# Nanobody substitutions against a Chloroflexota TNase-like protein

The target was a TNase-like domain-containing protein from Chloroflexota.

Target sequence: MYTYKASVIRVVDGDTVYVDVDLGFYLRQVMKLRLKGINTPEIRGPERPEGLKAKQFVEKTLAQCPAVVVKTDKIGKYGRYVAEVWYLPGSDDPQAILTQGQNLNQVLLEQGLARPLD

Starting nanobody, numbered sequentially: QVQLVESGGGMVQPGGSLRLSCAASGFTFSNYFFSWVRRAPGKGPEWVSTIIEDGGFTNYADSVKGRFTISRDNAKNTLYLQMNSLKPEDTALYYCAAQDPDTGESHWGQGTQVTVSS

Structure prediction before any mutation:
Amino acid sequence: MYTYKASVIRVVDGDTVYVDVDLGFYLRQVMKLRLKGINTPEIRGPERPEGLKAKQFVEKTLAQCPAVVVKTDKIGKYGRYVAEVWYLPGSDDPQAILTQGQNLNQVLLEQGLARPLD
Amino acid sequence: QVQLVESGGGMVQPGGSLRLSCAASGFTFSNYFFSWVRRAPGKGPEWVSTIIEDGGFTNYADSVKGRFTISRDNAKNTLYLQMNSLKPEDTALYYCAAQDPDTGESHWGQGTQVTVSS
């Protein structure tokens, strides 16, 4: 389990986001994250209305966040970045986000915008 | 066969400009993130800039922000770095790097030398 402070670049859909991670030592990495353990409806095809609701929720939620905290099981360049994303509106402090914030993956389930993956 | 070939390096006086190119083959260019990374004599690698697959997000190291511009032409499978207001500290071997955002697979070129000197 690896924990990173990141900035949100782009919300692709309800369970997929691009982030910009500051790794320190003049290193930066853009990552395409897949939200661990959940699935949101597709934004193309018949599911589009529900998919757009999930996407818009994530966009509005993360727009309030100068930073997020990413917890991932994978590191490095080989493999998919499956992650939990933690946020606390208005905060860029990783300690506050982790101790006082919310888990976006869980919030999406609670709002009925995502379903659990098997 | 995957190939990344940098070109456009050379010797230039302080304040001058150069445009680097990175020609890519052997993979689907438009599916990859691209970065420029440089290595000054006797130093480790330093990240310079990154561009995502559709060009909709770019980012730069603080040391080059406002002077360098990363761009890509997906129709020509070519990445660019426009370098203006060059300084002696920009002297380095410049590499292009490609990363698949879904798998993390990466590819590197051989580098092109930039020398900024009176």
């Amino acid at each position: 389990m690896y924990t990173y402070k990141a900035s949100v670049i782009r919300v692709v859909d309800g369970d997929t986001v691009y982030v910009d991670v500051d790794l320190g030592f003049y290193l930066r990495q853009v990552m395409k994250l897949r939200l661990k353990g959940i699935n949101t409806p597709e934004i193309r095809g018949p599911e589009r209305p529900e998919g757009l609701k999930a996407k818009q929720f994530v966009e509005k939620t993360l727009a309030q966040c100068p930073a997020v905290v990413v917890k991932t099981d994978k590191i490095g360049k080989y493999g998919r970045y499956v992650a939990e994303v933690w946020y606390l509106p208005g905060s860029d402090d990783p300690q506050a986000i982790l101790t006082q914030g919310q888990n976006l993956n869980q919030v999406l389930l609670e709002q009925g915008l995502a379903r659990p993956l098997d | 066969q995957v190939q990344l070939v940098e070109s456009g390096g050379g010797m230039v006086q302080p304040g001058g400009s150069l445009r680097l190119s990175c020609a890519a083959s052997g993979f689907t260019f438009s599916n990859y993130f691209f970065s420029w990374v440089r290595r000054a004599p006797g130093k480790g690698p330093e990240w310079v800039s990154t561009i995502i697959e559709d060009g909709g997000f770019t980012n730069y190291a603080d040391s080059v922000k406002g002077r360098f511009t990363i761009s890509r032409d997906n129709a020509k499978n070519t990445l660019y770095l426009q370098m203006n207001s060059l300084k002696p500290e920009d002297t380095a071997l410049y590499y292009c790097a490609a990363q698949d955002p879904d798998t993390g697979e990466s590819h590197w070129g051989q580098g092109t030398q930039v020398t900024v000197s009176s």

Nothing was tested at the bench, so all structures and effects on binding are a model's predictions.

## CDR2 and CDR3 against the target's strands

The first mutant, I52L/E53I/D102L, came out far behind the starting template in the prediction. In the template's CDR2, I52 and E53 lay against target Y18, with E53 also hydrogen-bonding to it, while D102 in CDR3 formed a salt bridge with target K32. Aliphatic replacements can supply neither polar interaction, and the mutant could not be placed reliably.

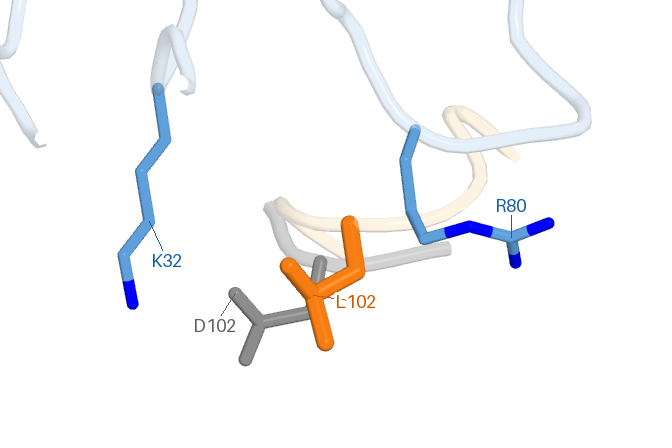
D102L overlaid on the template's pose near target K32 and R80, with the old side chain gray, the new one orange and target residues blue. These views use one predicted model apiece and draw its polar contacts as dashes; the discussion ignores those that don't recur across predictions.

F57M, in CDR2, was strongly disfavored by the calculation. The ring had rested on target I9 and V30. Methionine is hydrophobic too, but gave no dependable pose, perhaps because a flexible chain covers that patch less well.

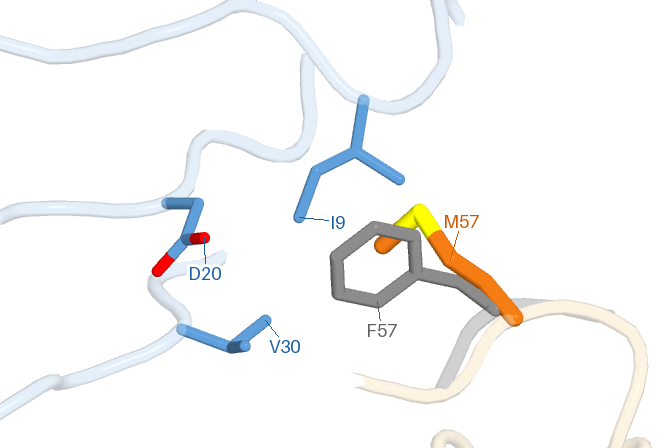
F57M superimposed on the template's pose, beside target I9, D20 and V30.

F57I also finished far behind. Isoleucine is stiffer than methionine, yet the binding mode was again uncertain, suggesting that target I9 and V30 suit a flat ring better than an aliphatic group.

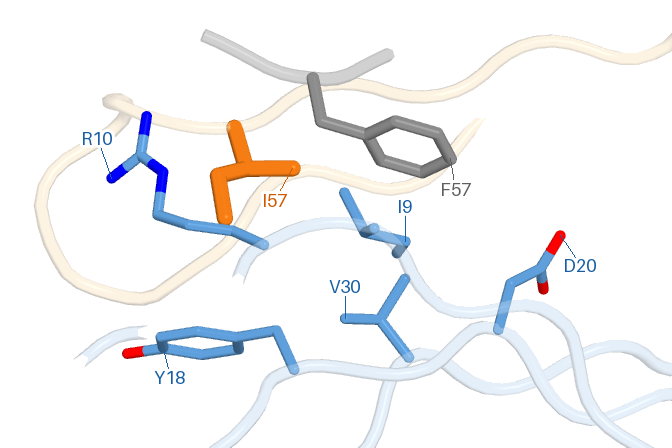
F57I among target I9, R10, Y18, D20 and V30.

The calculation heavily disfavored I52L/D102L/S106K. Binder E53 was retained this time, but the acid facing target K32 was gone and the side chain against target Y18 was reshaped. S106 in CDR3 had no stable contact to lose. Without a trustworthy pose, the three effects could not be separated.

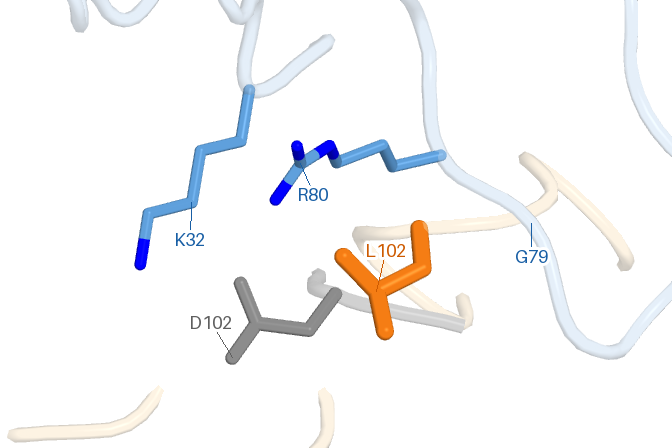
D102L with target K32, G79 and R80.

D54Q put the nanobody far behind in the prediction. This CDR2 aspartate had paired with target R10. Glutamine is longer and neutral, so the lost salt bridge plausibly explains why the model found no convincing placement.

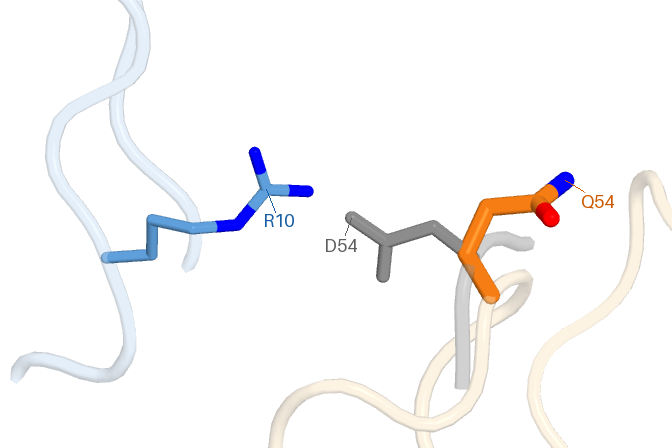
D54Q next to target R10.

A CDR3 mutant, P101S/D102Y/E105L, was sharply disfavored. In the template, P101 and D102 both met target K32, through packing and charge respectively, while E105 grazed target K77. The substitutions removed both acids and probably loosened the loop, and no clear binding mode remained.

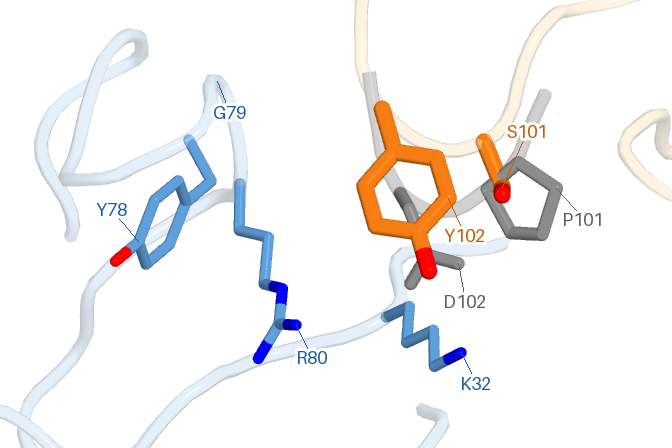
D102Y and P101S near target K32, Y78, G79 and R80.

On its own, D102L came out far behind as well. Leucine resembles aspartate in shape but cannot pair with target K32, and the pose became unreliable. This substitution could therefore account for both earlier losses that included it, although that does not clear its companions.

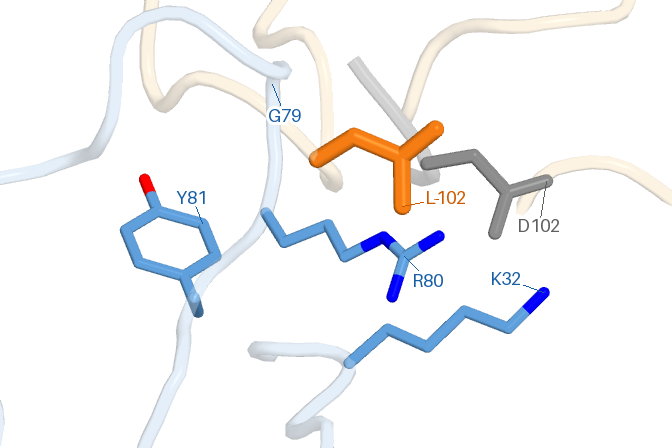
D102L beside target K32, G79, R80 and Y81.

## Around target Y18 and V30

E53G/F57N/S106L was disfavored by a wide margin. Glycine removed the side chain that had bonded to target Y18, and asparagine put a small amide where the ring had covered target I9 and V30. The unresolved pose fit the earlier results at binder position 57, though no substitution was isolated.

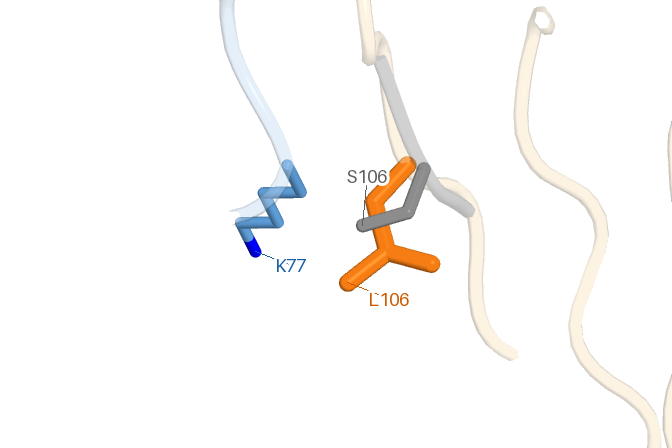
S106L mapped onto the template's pose near target K77.

The prediction left F33Y/F57I/N59S far behind. Binder F33, in CDR1, had sat against target Y18 and V30, and binder N59 had hydrogen-bonded to target D20. The mutant had no credible pose, but since F57I was so costly alone, this says little about the other substitutions.

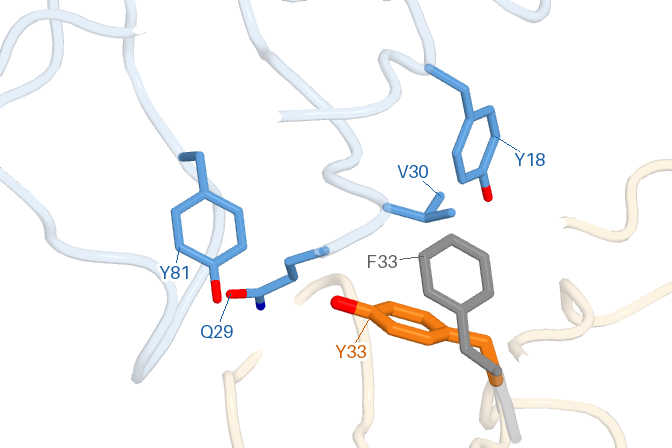
F33Y with target Y18, Q29, V30 and Y81.

T50I/D54F/T103S was also strongly disfavored. The template's T50 had only brushed target V30, and its T103 bonded to target G79 through backbone atoms that serine retains. Losing the salt bridge from binder D54 to target R10 is thus the likeliest cause, consistent with D54Q, but the structure was too uncertain to confirm it.

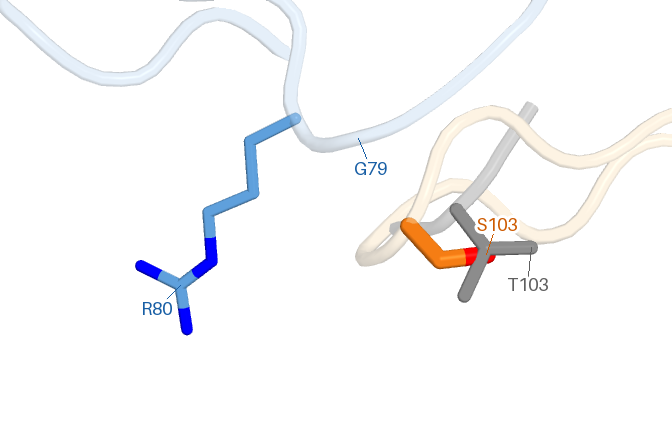
T103S alongside target G79 and R80.

## CDR3 near target Q29 and the K77 loop

G104Y came out behind in the prediction, though less severely. The glycine had made only glancing contact with target K77 and G79, and the mutant's placement was doubtful. Tyrosine may crowd this spot or resist a backbone shape that glycine allows.

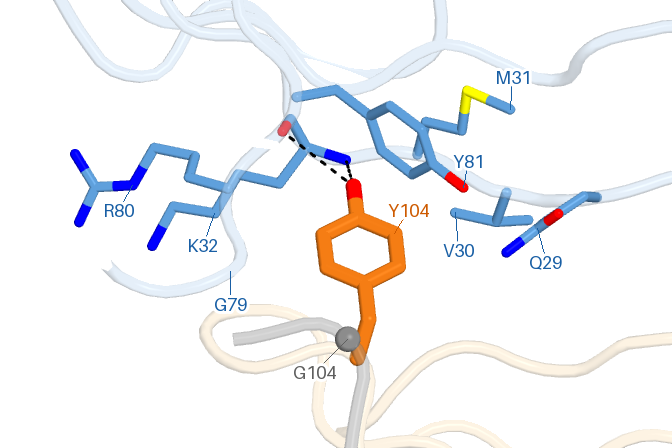
G104Y amid target Q29 to K32 and G79 to Y81.

S106I came out far ahead in the prediction and became the template. Serine had lacked a steady partner and isoleucine merely skimmed target Q29, so direct contact hardly explains the gain. Elsewhere, framework W47 picked up packing with target L27, binder F57 with target D20, and binder Q99 gained a hydrogen bond to the backbone of target V30. The backbone bond between binder T103 and target G79 was lost. One reading is that a β-branched residue steadied CDR3 and helped the nanobody sit better along the strand.

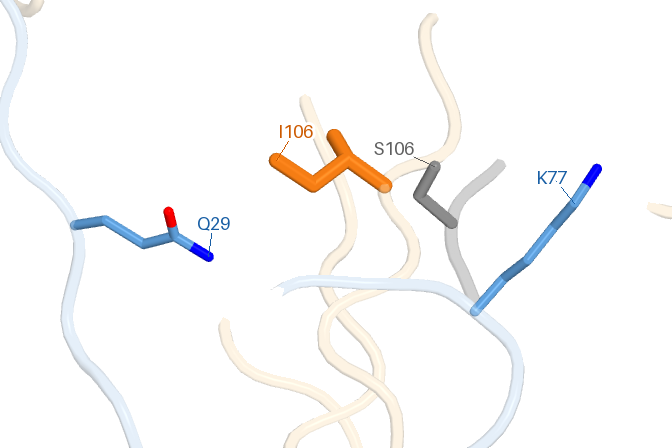
S106I with target Q29 and K77.

Against this new template, F33S/Q99F/D102L was heavily disfavored. Binder Q99 had hydrogen-bonded to target Q29 and the V30 backbone, which a phenylalanine side chain cannot do. The mutant also gave up the ring on target Y18 and V30 and the charge facing target K32. Any of these could have contributed to its ill-defined pose.

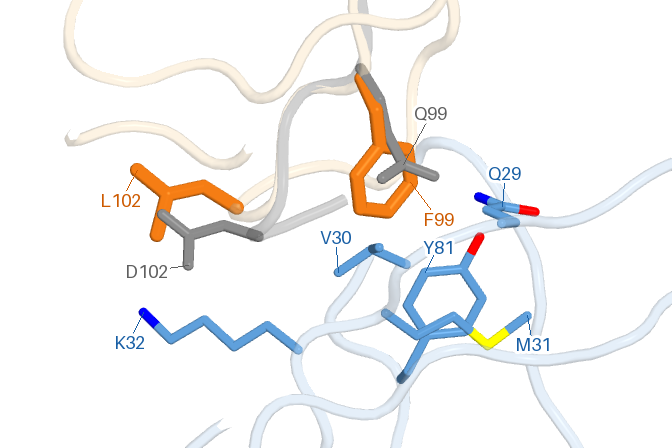
Q99F and D102L overlaid on the template's pose, with target Q29 to K32 and Y81.

F33Y/F57I/Q99L likewise fell far behind. Leucine lacks the amide that bonded to the target strand, and F57I removed the ring from target I9, D20 and V30. No reliable complex emerged. Because F33Y again came with F57I, its own effect remained unknown.

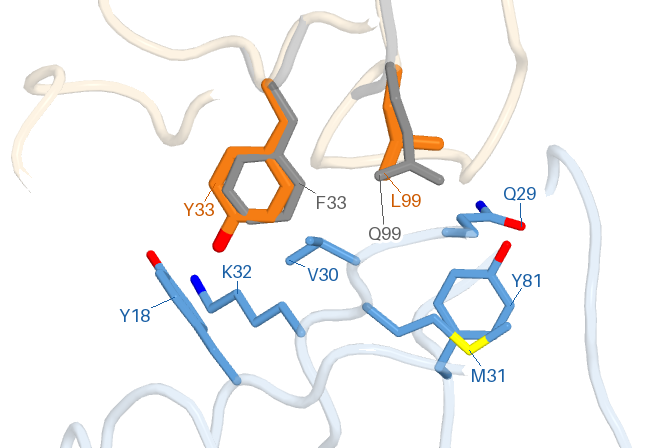
F33Y and Q99L placed on the template's pose near target Y18, Q29 to K32 and Y81.

## CDR1 and CDR2 at target Y18 and D20

The calculation favored N31D/E53D/F57Y, and all three substitutions joined S106I in the template. Binder Y57 kept a ring on target I9 and D20 and added a hydrogen bond to D20, though it no longer packed against target V30. The shorter D53 retained the hydrogen bond to target Y18 without the packing. Binder position 31 had no persistent contact before or after, and binder E105 gained packing with target Y78. The tyrosine hydroxyl is an attractive explanation, but the gain belongs to the combination.

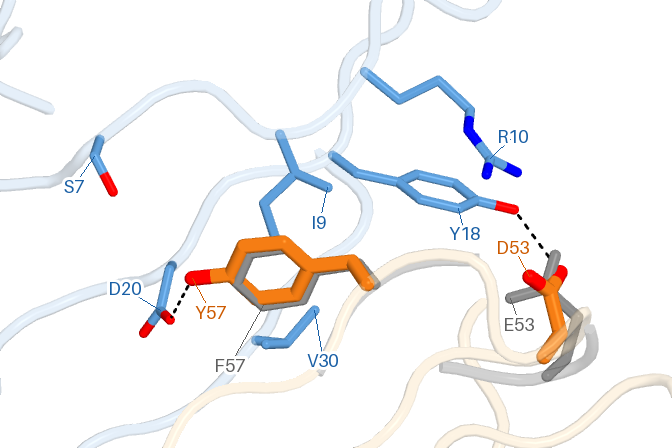
F57Y and E53D facing target I9, R10, Y18, D20 and V30.

F33N landed far behind that template in the prediction. The ring had covered target Y18, V30 and M31, whereas asparagine scarcely reached Y18 and V30. Binder P101 gained packing with target Y18, but binder Q99 lost its hydrogen bond to target Q29. A small polar residue probably left this hydrophobic patch underfilled.

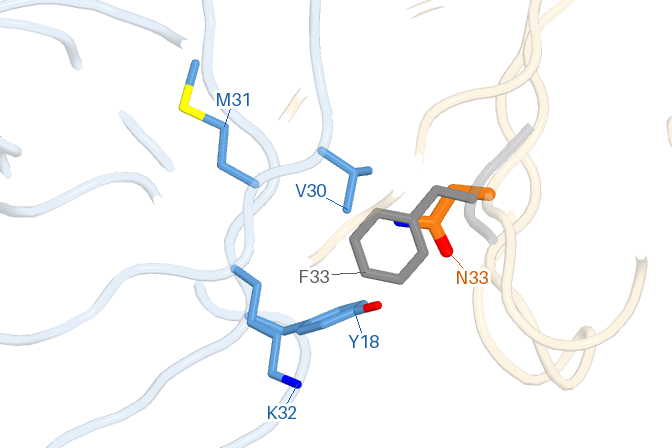
F33N opposite target Y18, V30, M31 and K32.

## The whole interface

The best-ranked variant carried N31D, E53D, F57Y and S106I. It had a confidently modelled interface and came out far ahead of the start in the prediction.

Final sequence: QVQLVESGGGMVQPGGSLRLSCAASGFTFSDYFFSWVRRAPGKGPEWVSTIIDDGGYTNYADSVKGRFTISRDNAKNTLYLQMNSLKPEDTALYYCAAQDPDTGEIHWGQGTQVTVSS

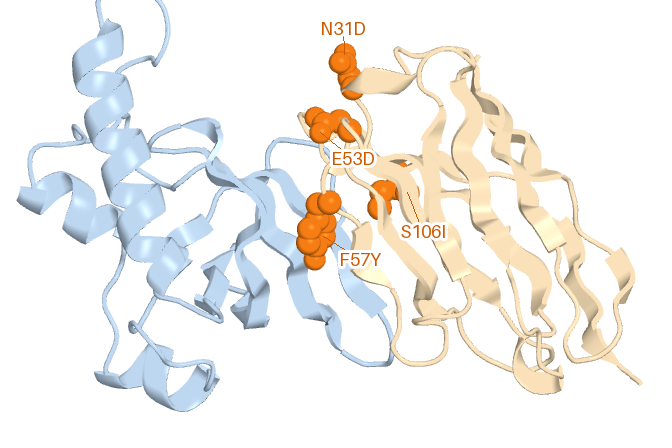
The final complex, with the target pale blue, the nanobody pale orange and side chains that differ from the start as orange spheres.

The predictions favored aromatic side chains over the target's strands: binder F33 on target Y18, V30 and M31, and phenylalanine or tyrosine at binder position 57 over target I9 and D20. They also favored aspartates at binder positions 54 and 102, paired with target R10 and K32. In CDR3, glycine was preferred to tyrosine at 104, and isoleucine to serine at 106, the latter apparently for indirect reasons.

The best model also used binder D53, N59 and Q99 for hydrogen bonds, T103 for a restored backbone bond to target G79, and T50 and I52 for packing. Framework P45 and W47 met the target's Y26 to R28 stretch. None of these binder positions was varied alone, so their requirements are less certain.

On this computed evidence, avoid replacing either ring with an aliphatic or small polar residue, neutralizing either salt-bridging aspartate, or adding bulk at binder position 104.